# Side-chain substitutions in a minibinder against the ATP synthase epsilon chain

The target is the epsilon chain of ATP synthase from Alphaproteobacteria, a subunit of the enzyme's central stalk. The binding site is a face of β-strands bordered by loops.

Target sequence: MADMITMDLVSPEKLLLSDEFEMVVLPGAEGDFGVLAGHSPVTSSLRPGVISIYEGDKEKERIFVNGGFAEISNDKLTVLAEEAVYVADLDRANLEQRIQDAREDEEDAKDDETRRRAAENRDHLQQLLDAMN

Starting minibinder, 79 residues: MRRRERLEEILRELEENKDDLDPREAFKYIIEFLRELAEDPDPEDQEIIPELVKALKDFAQDGGDIDEFIDLMRDFLAR

Folding the sequences together gives this model.
């Protein structure tokens, strides 16, 4: 018998996920931490990383977030993230190609702002690729 | 530099750019405000967090008015 926690995962323009789970592991700024029903109220900054969602001992879902914020209150976990994407939806070959394209954009950039944006895109894509491992 | 000064800076930038912001940019400013609040042990500064979280969730689901966030942030900082 398992008690459930409600998790809402919110990104710009949509509520990505709203459902009940037995446990969710979050990439907190001070280390990974788990959330179950009955967890004390807490707020936490999230680092870029993977949210792991469990039913019993089984990992049901992995979701990458590019940083964010989490609030736990009244058995409800709300995660706010500028970006959230299911790891199962990531395509390694696609990410590797996009990383190479970003490297070329960085090398070809004609001003510092364009170069900086390309480097940021490259780093972001690398974080997504790393989440698949 | 005081954390309150950083919070006021975030609010000012949001107010100055609100007519040109898309939802991603609005999310960025509000999450930054929340992060600053959460990193300080001062409980008085943290009492707004649930209100901002709820408002941002509602904004993402239904679309919203950035002025709601600005009003919340401004009222908090006026304390």
């Amino acid at each position: 018998m398992a008690d459930m926690i409600t998790m809402d995962l919110v990104s710009p323009e949509k509520l990505l996920l709203s459902d009940e789970f037995e446990m969710v592991v979050l990439p907190g700024a001070e280390g990974d931490f788990g959330v179950l029903a009955g967890h004390s109220p807490v707020t936490s900054s999230l680092r870029p990383g993977v949210i792991s969602i469990y039913e019993g001992d089984k990992e049901k879902e992995r979701i990458f977030v590019n940083g964010g914020f989490a609030e736990i209150s009244n058995d409800k976990l709300t995660v706010l993230a500028e970006e959230a994407v299911y790891v199962a939806d990531l395509d390694r070959a696609n990410l590797e190609q996009r990383i190479q394209d970003a490297r070329e954009d960085e090398e070809d950039a004609k001003d510092d702002e364009t170069r900086r944006r390309a480097a940021e895109n490259r780093d972001h894509l690398q974080q997504l690729l790393d989440a698949m491992n | 530099m005081r954390r309150r000064e950083r919070l006021e800076e975030i609010l000012r930038e949001l107010e100055e750019n609100k007519d040109d912001l898309d939802p991603r940019e609005a999310f960025k400013y509000i999450i930054e405000f929340l992060r600053e609040l959460a990193e300080d042990p001062d409980p008085e500064d943290q009492e707004i967090i649930p209100e901002l979280v709820k408002a941002l969730k509602d904004f993402a689901q239904d679309g919203g008015d950035i002025d709601e966030f600005i009003d919340l942030m401004r009222d908090f900082l006026a304390r």

Target V10, P12, F69, L80 and A81 form a nonpolar surface, with the acidic D8, E13, E71 and E82 around it. The binder meets it with helices 2 and 3. All structures and binding outcomes here are computed, and none is measured. Each design is made from, and compared with, the best one so far, called the baseline. Residues belong to the binder unless marked as the target's.

## Design 1: F27A and I31A

The predicted outcome of F27A and I31A for engagement of the target is a large loss. In the baseline, these helix 2 residues cover much of the site: F27 lies against target V10, S11 and P12, and I31 against target L80 and A81. The variant cannot be placed reliably on the target, plausibly because two methyl groups bury too little surface.

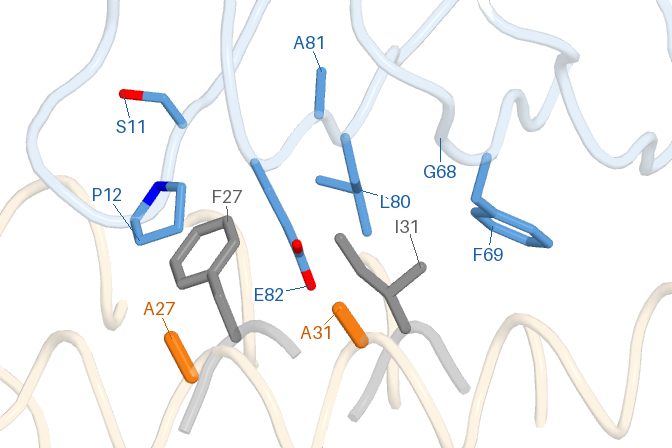
F27A and I31A near target P12, L80 and A81, with old side chains in gray, new ones in orange and target residues in blue. Throughout, dashed lines are the polar contacts of just the one model drawn; a bond that most other predictions lack is treated as absent in the text.

## Design 2: F27L, L34Q and I49T

Predicted binding by the F27L, L34Q and I49T variant falls far behind that of the baseline. L34 in helix 2 and I49 in helix 3 both originally touch target F69, and the variant has no dependable binding mode. Placing polar groups beside that ring while removing the F27 ring probably weakens both ends of the hydrophobic interface.

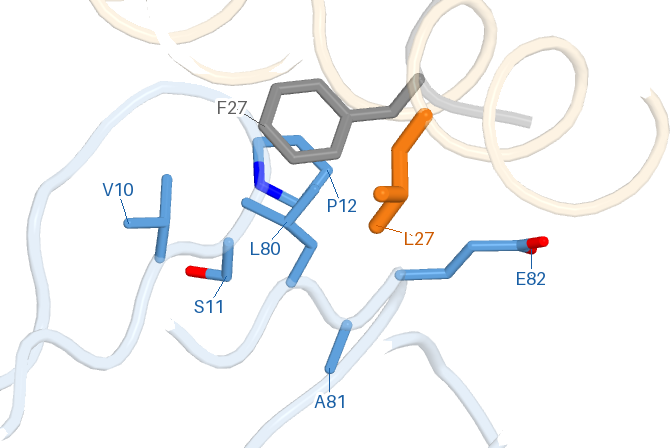
F27L near target V10, S11 and P12, with the variant laid onto the earlier design's pose.

## Design 3: K28Y, I31L and A38I

With K28Y, I31L and A38I applied to helix 2, binding is expected to be reduced. Y28 stays against target E82 but lacks a complementary charge. L31 meets target G68 and F69 instead of L80 and A81, which F27 now reaches. I38 adds target S44 and S45 to its contact with F69, so a wider reach does not guarantee a better design.

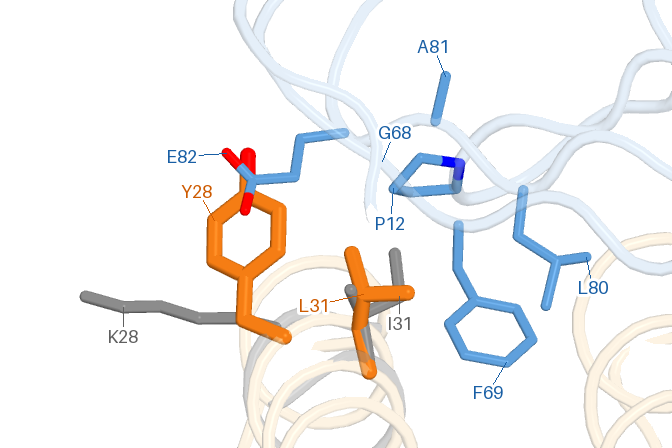
I31L and K28Y near target G68, F69, L80 and E82.

## Design 4: F27L, L34F and L56P

The modelled outcome of F27L, L34F and L56P is a loss. L27 keeps the partners of F27, F34 adds target L80, and P56 still touches that leucine. Elsewhere, R35 loses its hydrogen bond to the target G68 backbone. Proline lacks an amide hydrogen and may distort helix 3, although its effect is not isolated.

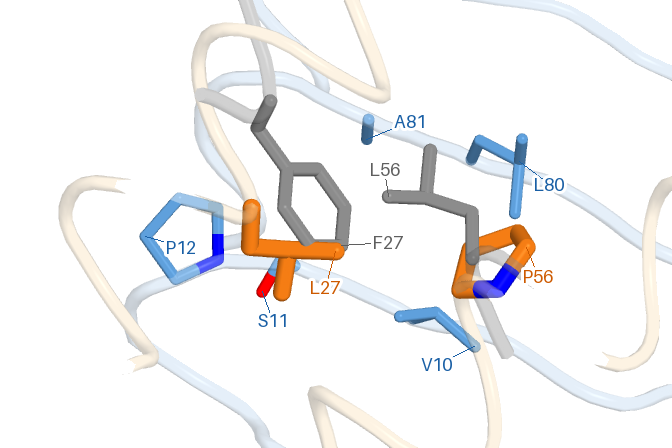
F27L and L56P near target V10, P12 and L80.

## Design 5: K28R, L34F and A60V

Computed binding by the K28R, L34F and A60V variant surpasses that of the baseline. R28 forms a salt bridge with target E82, which lysine only touched. F34 spans target F69 and L80. In helix 3, V60 gives up a backbone hydrogen bond to target K14 but stays against it and gains target V10. F27 also extends to target L80 and A81. Better charge pairing and fuller nonpolar contact may both contribute, and all three substitutions are carried forward.

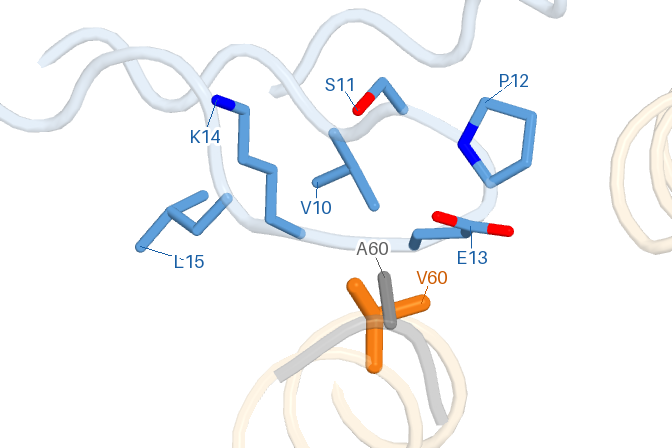
A60V near target V10, P12 and K14.

## Design 6: R24S, R28I and F34L

With R24S, R28I and F34L applied, binding is predicted to weaken. R24 in helix 2 lies against target E82 and E83, whereas S24 meets target P12. I28 cannot keep the salt bridge to target E82, and L34 no longer reaches target L80. Removing two positive charges from beside an acidic loop is a likely cost.

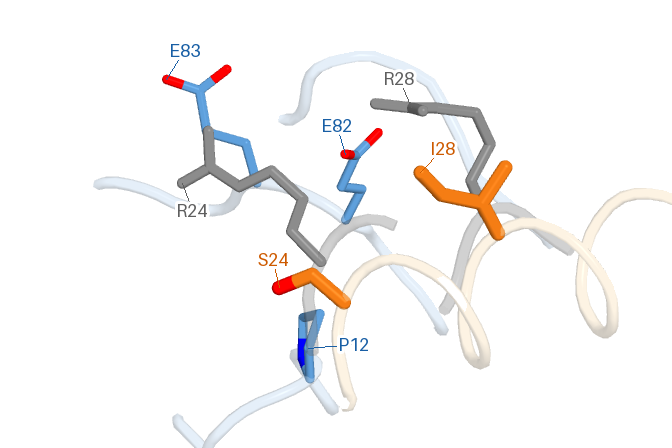
R24S and R28I near target P12, E82 and E83.

## Design 7: F34L, R35K and P50K

The computed outcome of F34L, R35K and P50K is a large loss. L34 retains only target F69. K35 gives up the hydrogen bond to the target G68 backbone and merely grazes the surface. In helix 3, P50 rests on target E71, but K50 scarcely reaches it despite the opposite charge. Two poorly seated lysines may contribute, though the contacts do not fully explain so large a drop.

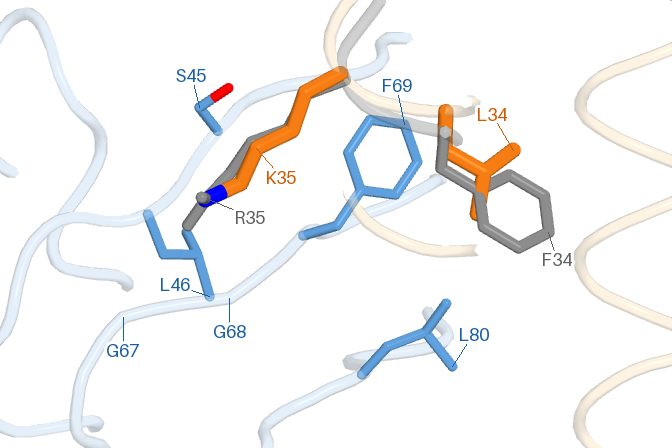
R35K and F34L near target S45, G68, F69 and L80.

## Design 8: R24Q and I49V

Modelled binding by the R24Q and I49V variant trails that of the baseline. Q24 hydrogen-bonds to the target E82 backbone but leaves target E83, while the smaller V49 still touches target F69. E39 gains a hydrogen bond to target S45. The new bonds apparently do not offset the lost charge, the reduced bulk or both.

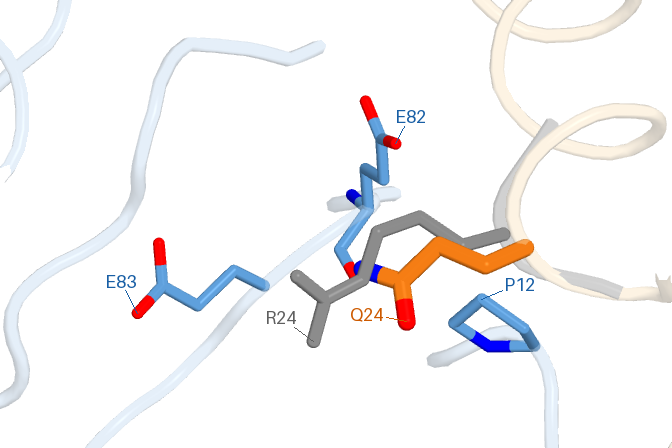
R24Q near target P12, E82 and E83.

## Design 9: L7E, A38E and P50H

With L7E, A38E and P50H applied, binding is expected to be enhanced. H50 hydrogen-bonds to target E71, which a proline side chain cannot do. E38 keeps contact with target F69 and extends to target T43, which also gains a hydrogen bond from Q46. Position 7, in helix 1, has no stable target contact before or after. The added polar contacts are a plausible source of the gain, and all three substitutions enter the baseline.

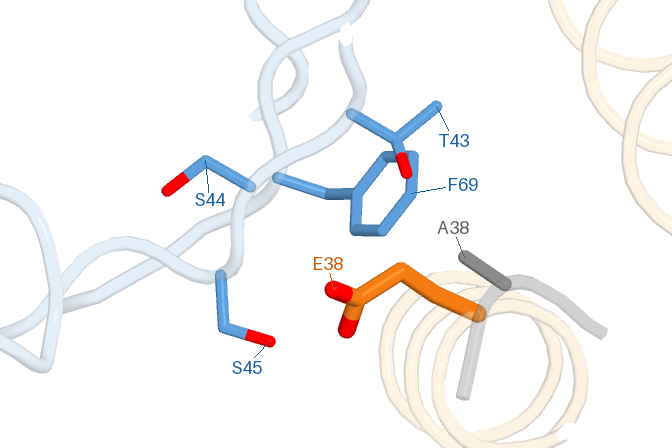
A38E near target T43, S44, S45 and F69.

## Design 10: R28Y, F34M and R35F

The predicted outcome of R28Y, F34M and R35F is a loss. M34 preserves the contacts with target F69 and L80, but Y28 forfeits the salt bridge to target E82. F35 lies on target S45, G68 and F69 without the hydrogen bonds that R35 makes to the backbone of target L46 and G68. Aromatic contact seems a poor exchange for the polar interactions of both arginines.

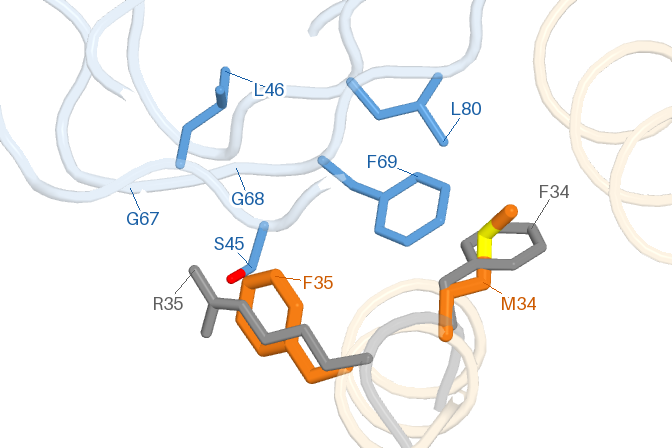
R35F and F34M near target L46, G68, F69 and L80.

## Design 11: P23N and H50N

Binding by the P23N and H50N variant is predicted to fall short of the baseline. P23 in helix 2 rests against target E13, whereas N23 only brushes target P12. N50 loses the hydrogen bond to target E71. Asparagine can donate such a bond, so the difficulty may be its shorter reach.

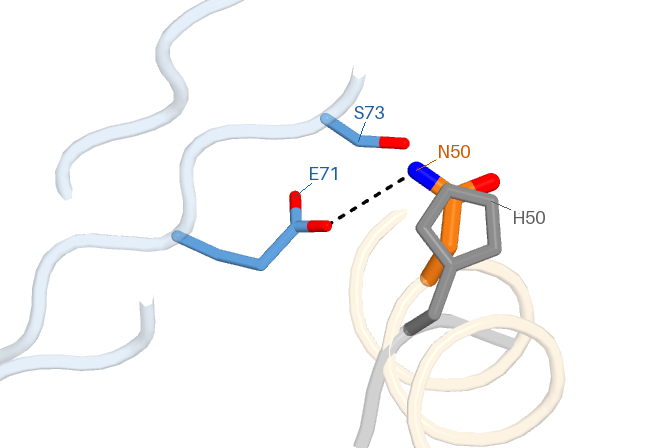
H50N near target E71 and S73.

## Design 12: R24L, F27N and R28F

With R24L, F27N and R28F applied, modelled binding is greatly reduced. The baseline F27 ring bridges target V10 to P12 and L80 to E82, whereas N27 contacts only target P12, hydrogen-bonding to its backbone. L24 and F28 give up the hydrogen bond and salt bridge to target E82. The binder shifts, and R35 loses its bonds to the target backbone, suggesting that the replaced residues together position helix 2.

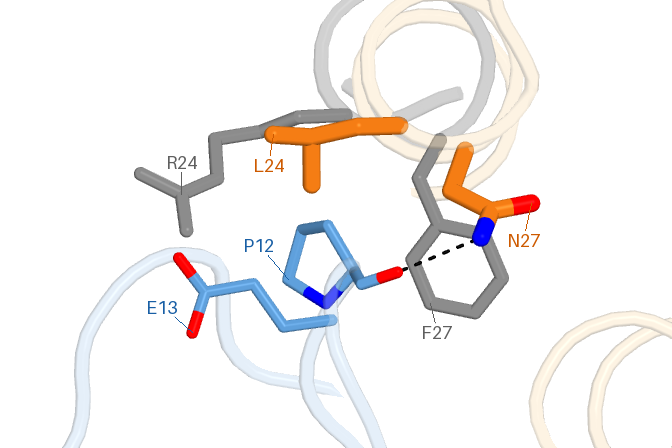
F27N and R24L near target P12 and E13, with the old binder laid onto the new pose.

## Design 13: I31T, Q46R and L56F

The expected outcome of I31T, Q46R and L56F is weaker engagement of the target. I31 fits against target G68, L80 and A81, while T31 hardly reaches L80. R46 in helix 3 trades a hydrogen bond to target T43 for contact with target P41, and F56 remains on target L80. A hydroxyl at position 31 may suit this nonpolar patch poorly.

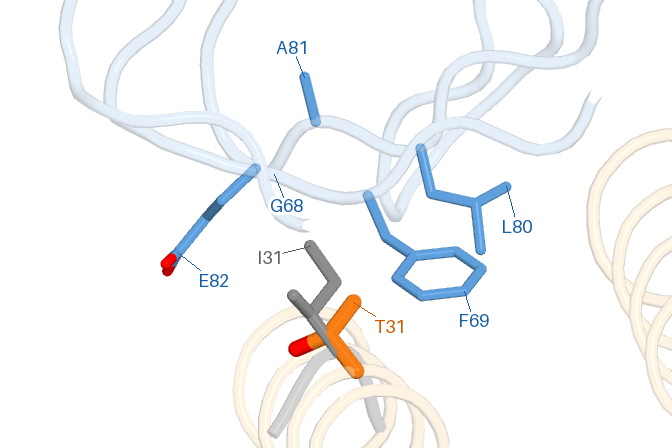
I31T near target G68, L80 and A81.

## Design 14: E25K, R28G and V53A

Computed binding by the E25K, R28G and V53A variant lags behind that of the baseline. Position 25 has little target contact in either form. G28 removes the salt bridge to target E82 and may loosen helix 2. V53 in helix 3 sits on target E71 and T78, whereas A53 only skims T78. Either truncation could account for the decline.

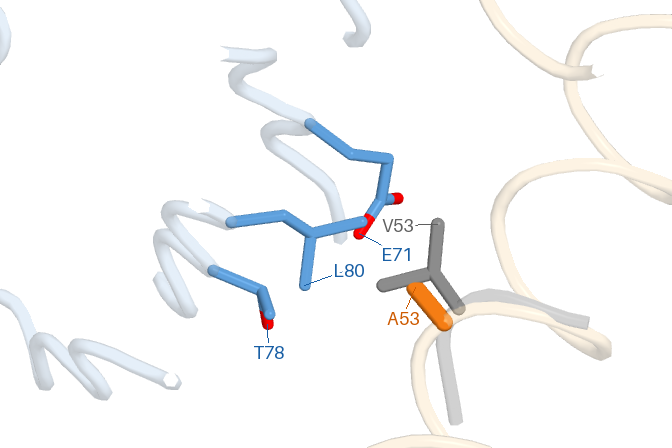
V53A near target E71, T78 and L80.

## Design 15: H50K and V60Q

With H50K and V60Q applied, binding is predicted to drop sharply. K50 touches target E71 but lacks the histidine's hydrogen bond. Q60 keeps the valine's contacts with target V10 and K14 and adds hydrogen bonds to the backbone of target S11 and P12. The contacts alone do not explain the size of the loss, although burying an amide may cost more in desolvation than its bonds return.

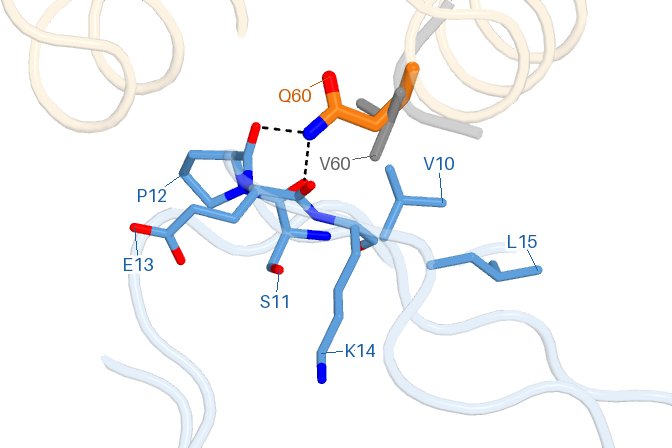
V60Q near target V10, S11, P12 and K14.

## Design 16: R24Q, F27L and E38A

The modelled outcome of R24Q, F27L and E38A is a loss. Q24 leaves target E82 and E83 for P12, and A38 exchanges target T43 for S44 and S45. L27 holds only target S11 and P12, which suggests that leucine cannot span the site as the phenyl ring does.

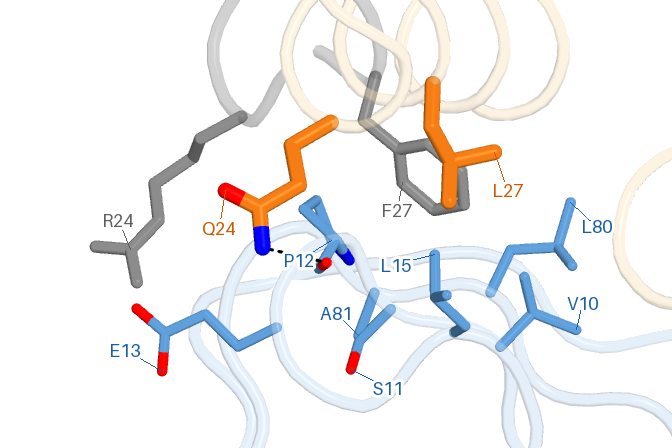
F27L and R24Q near target V10, P12, L80 and A81.

## Design 17: E25D, R35M and L56A

Predicted binding by the E25D, R35M and L56A variant resembles that of the baseline. D25 makes no lasting target contact, M35 touches target G68 without the arginine's hydrogen bonds, and A56 nearly loses target L80. Those bonds and the bulk of L56 therefore appear dispensable, at least in this combination. The baseline is kept.

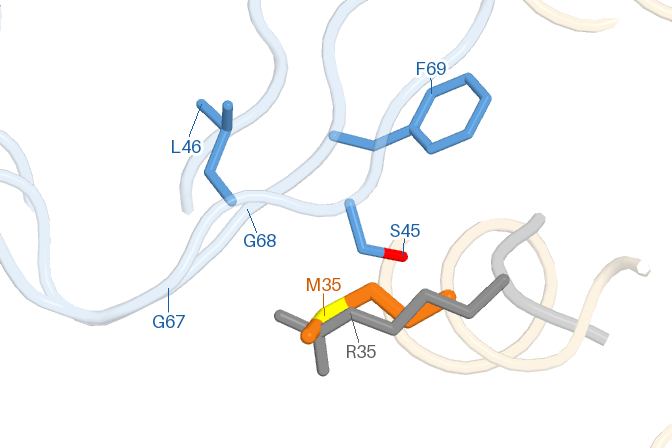
R35M near target S45, L46 and G68.

## Design 18: I31V and F34L

With I31V and F34L applied, binding is expected to improve. V31 keeps target G68 and L80 but releases A81, and L34 keeps target F69 but releases L80. Meanwhile, R24 gains a salt bridge to target E13, and E38 replaces Q46 in hydrogen-bonding to target T43. Smaller nonpolar side chains may let helix 2 settle more favorably. F34L also appears in poorer designs, so the gain is assigned only to the pair, and both substitutions are retained.

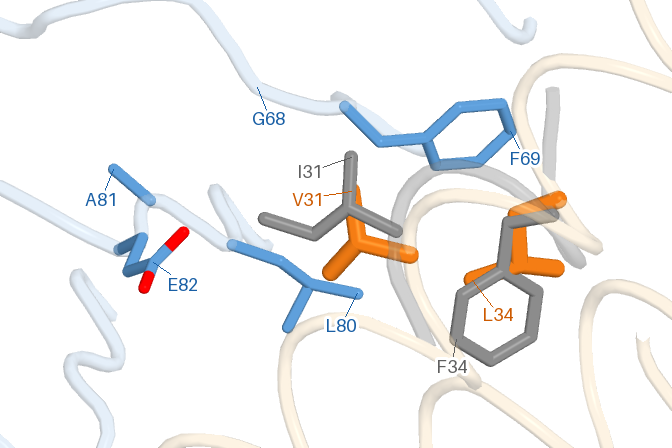
I31V and F34L near target G68, F69, L80 and A81.

## The final design and the preferences of the target

Design 18 is the best overall, with a confidently modelled interface and far better predicted binding than the start. It carries L7E, K28R, I31V, A38E, P50H and A60V, with position 34 back at its original leucine.

Final sequence: MRRREREEEILRELEENKDDLDPREAFRYIVEFLRELEEDPDPEDQEIIHELVKALKDFVQDGGDIDEFIDLMRDFLAR

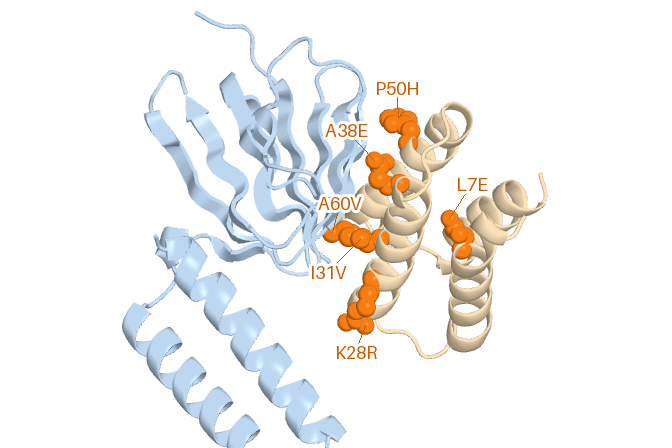
The final complex, with the target in pale blue, the binder in pale orange and side chains that differ from the start as orange spheres.

The predictions favor a nonpolar center ringed by well-placed polar groups, although every design combines substitutions and individual roles remain inferences. At the center, the F27 ring bridges target P12 and L80, and a compact hydrophobic residue at position 31 meets target G68 and L80. Nonpolar side chains at positions 34, 49 and 53 surround target F69, and valine at 60 covers target V10 and the adjoining loop.

At the rim, the predictions favor arginines at 24 and 28 for target E13 and E82, histidine at 50 for target E71, and glutamate at 38 for target T43. K57 pairs with target D8 but is untested. R35 bonds to the target backbone, yet methionine there is tolerated alongside alanine at 56.

Predicted binding is poorer in designs that remove the F27 ring, neutralize position 24 or 28, or put polar residues at 31, 34, 49 or 60. The same holds for designs with alanine at 31 or 53, lysine or asparagine at 50, or proline at 56. Extra bulk or extra hydrogen bonds do not by themselves improve the prediction, which appears to depend on how well each side chain matches the surface it covers.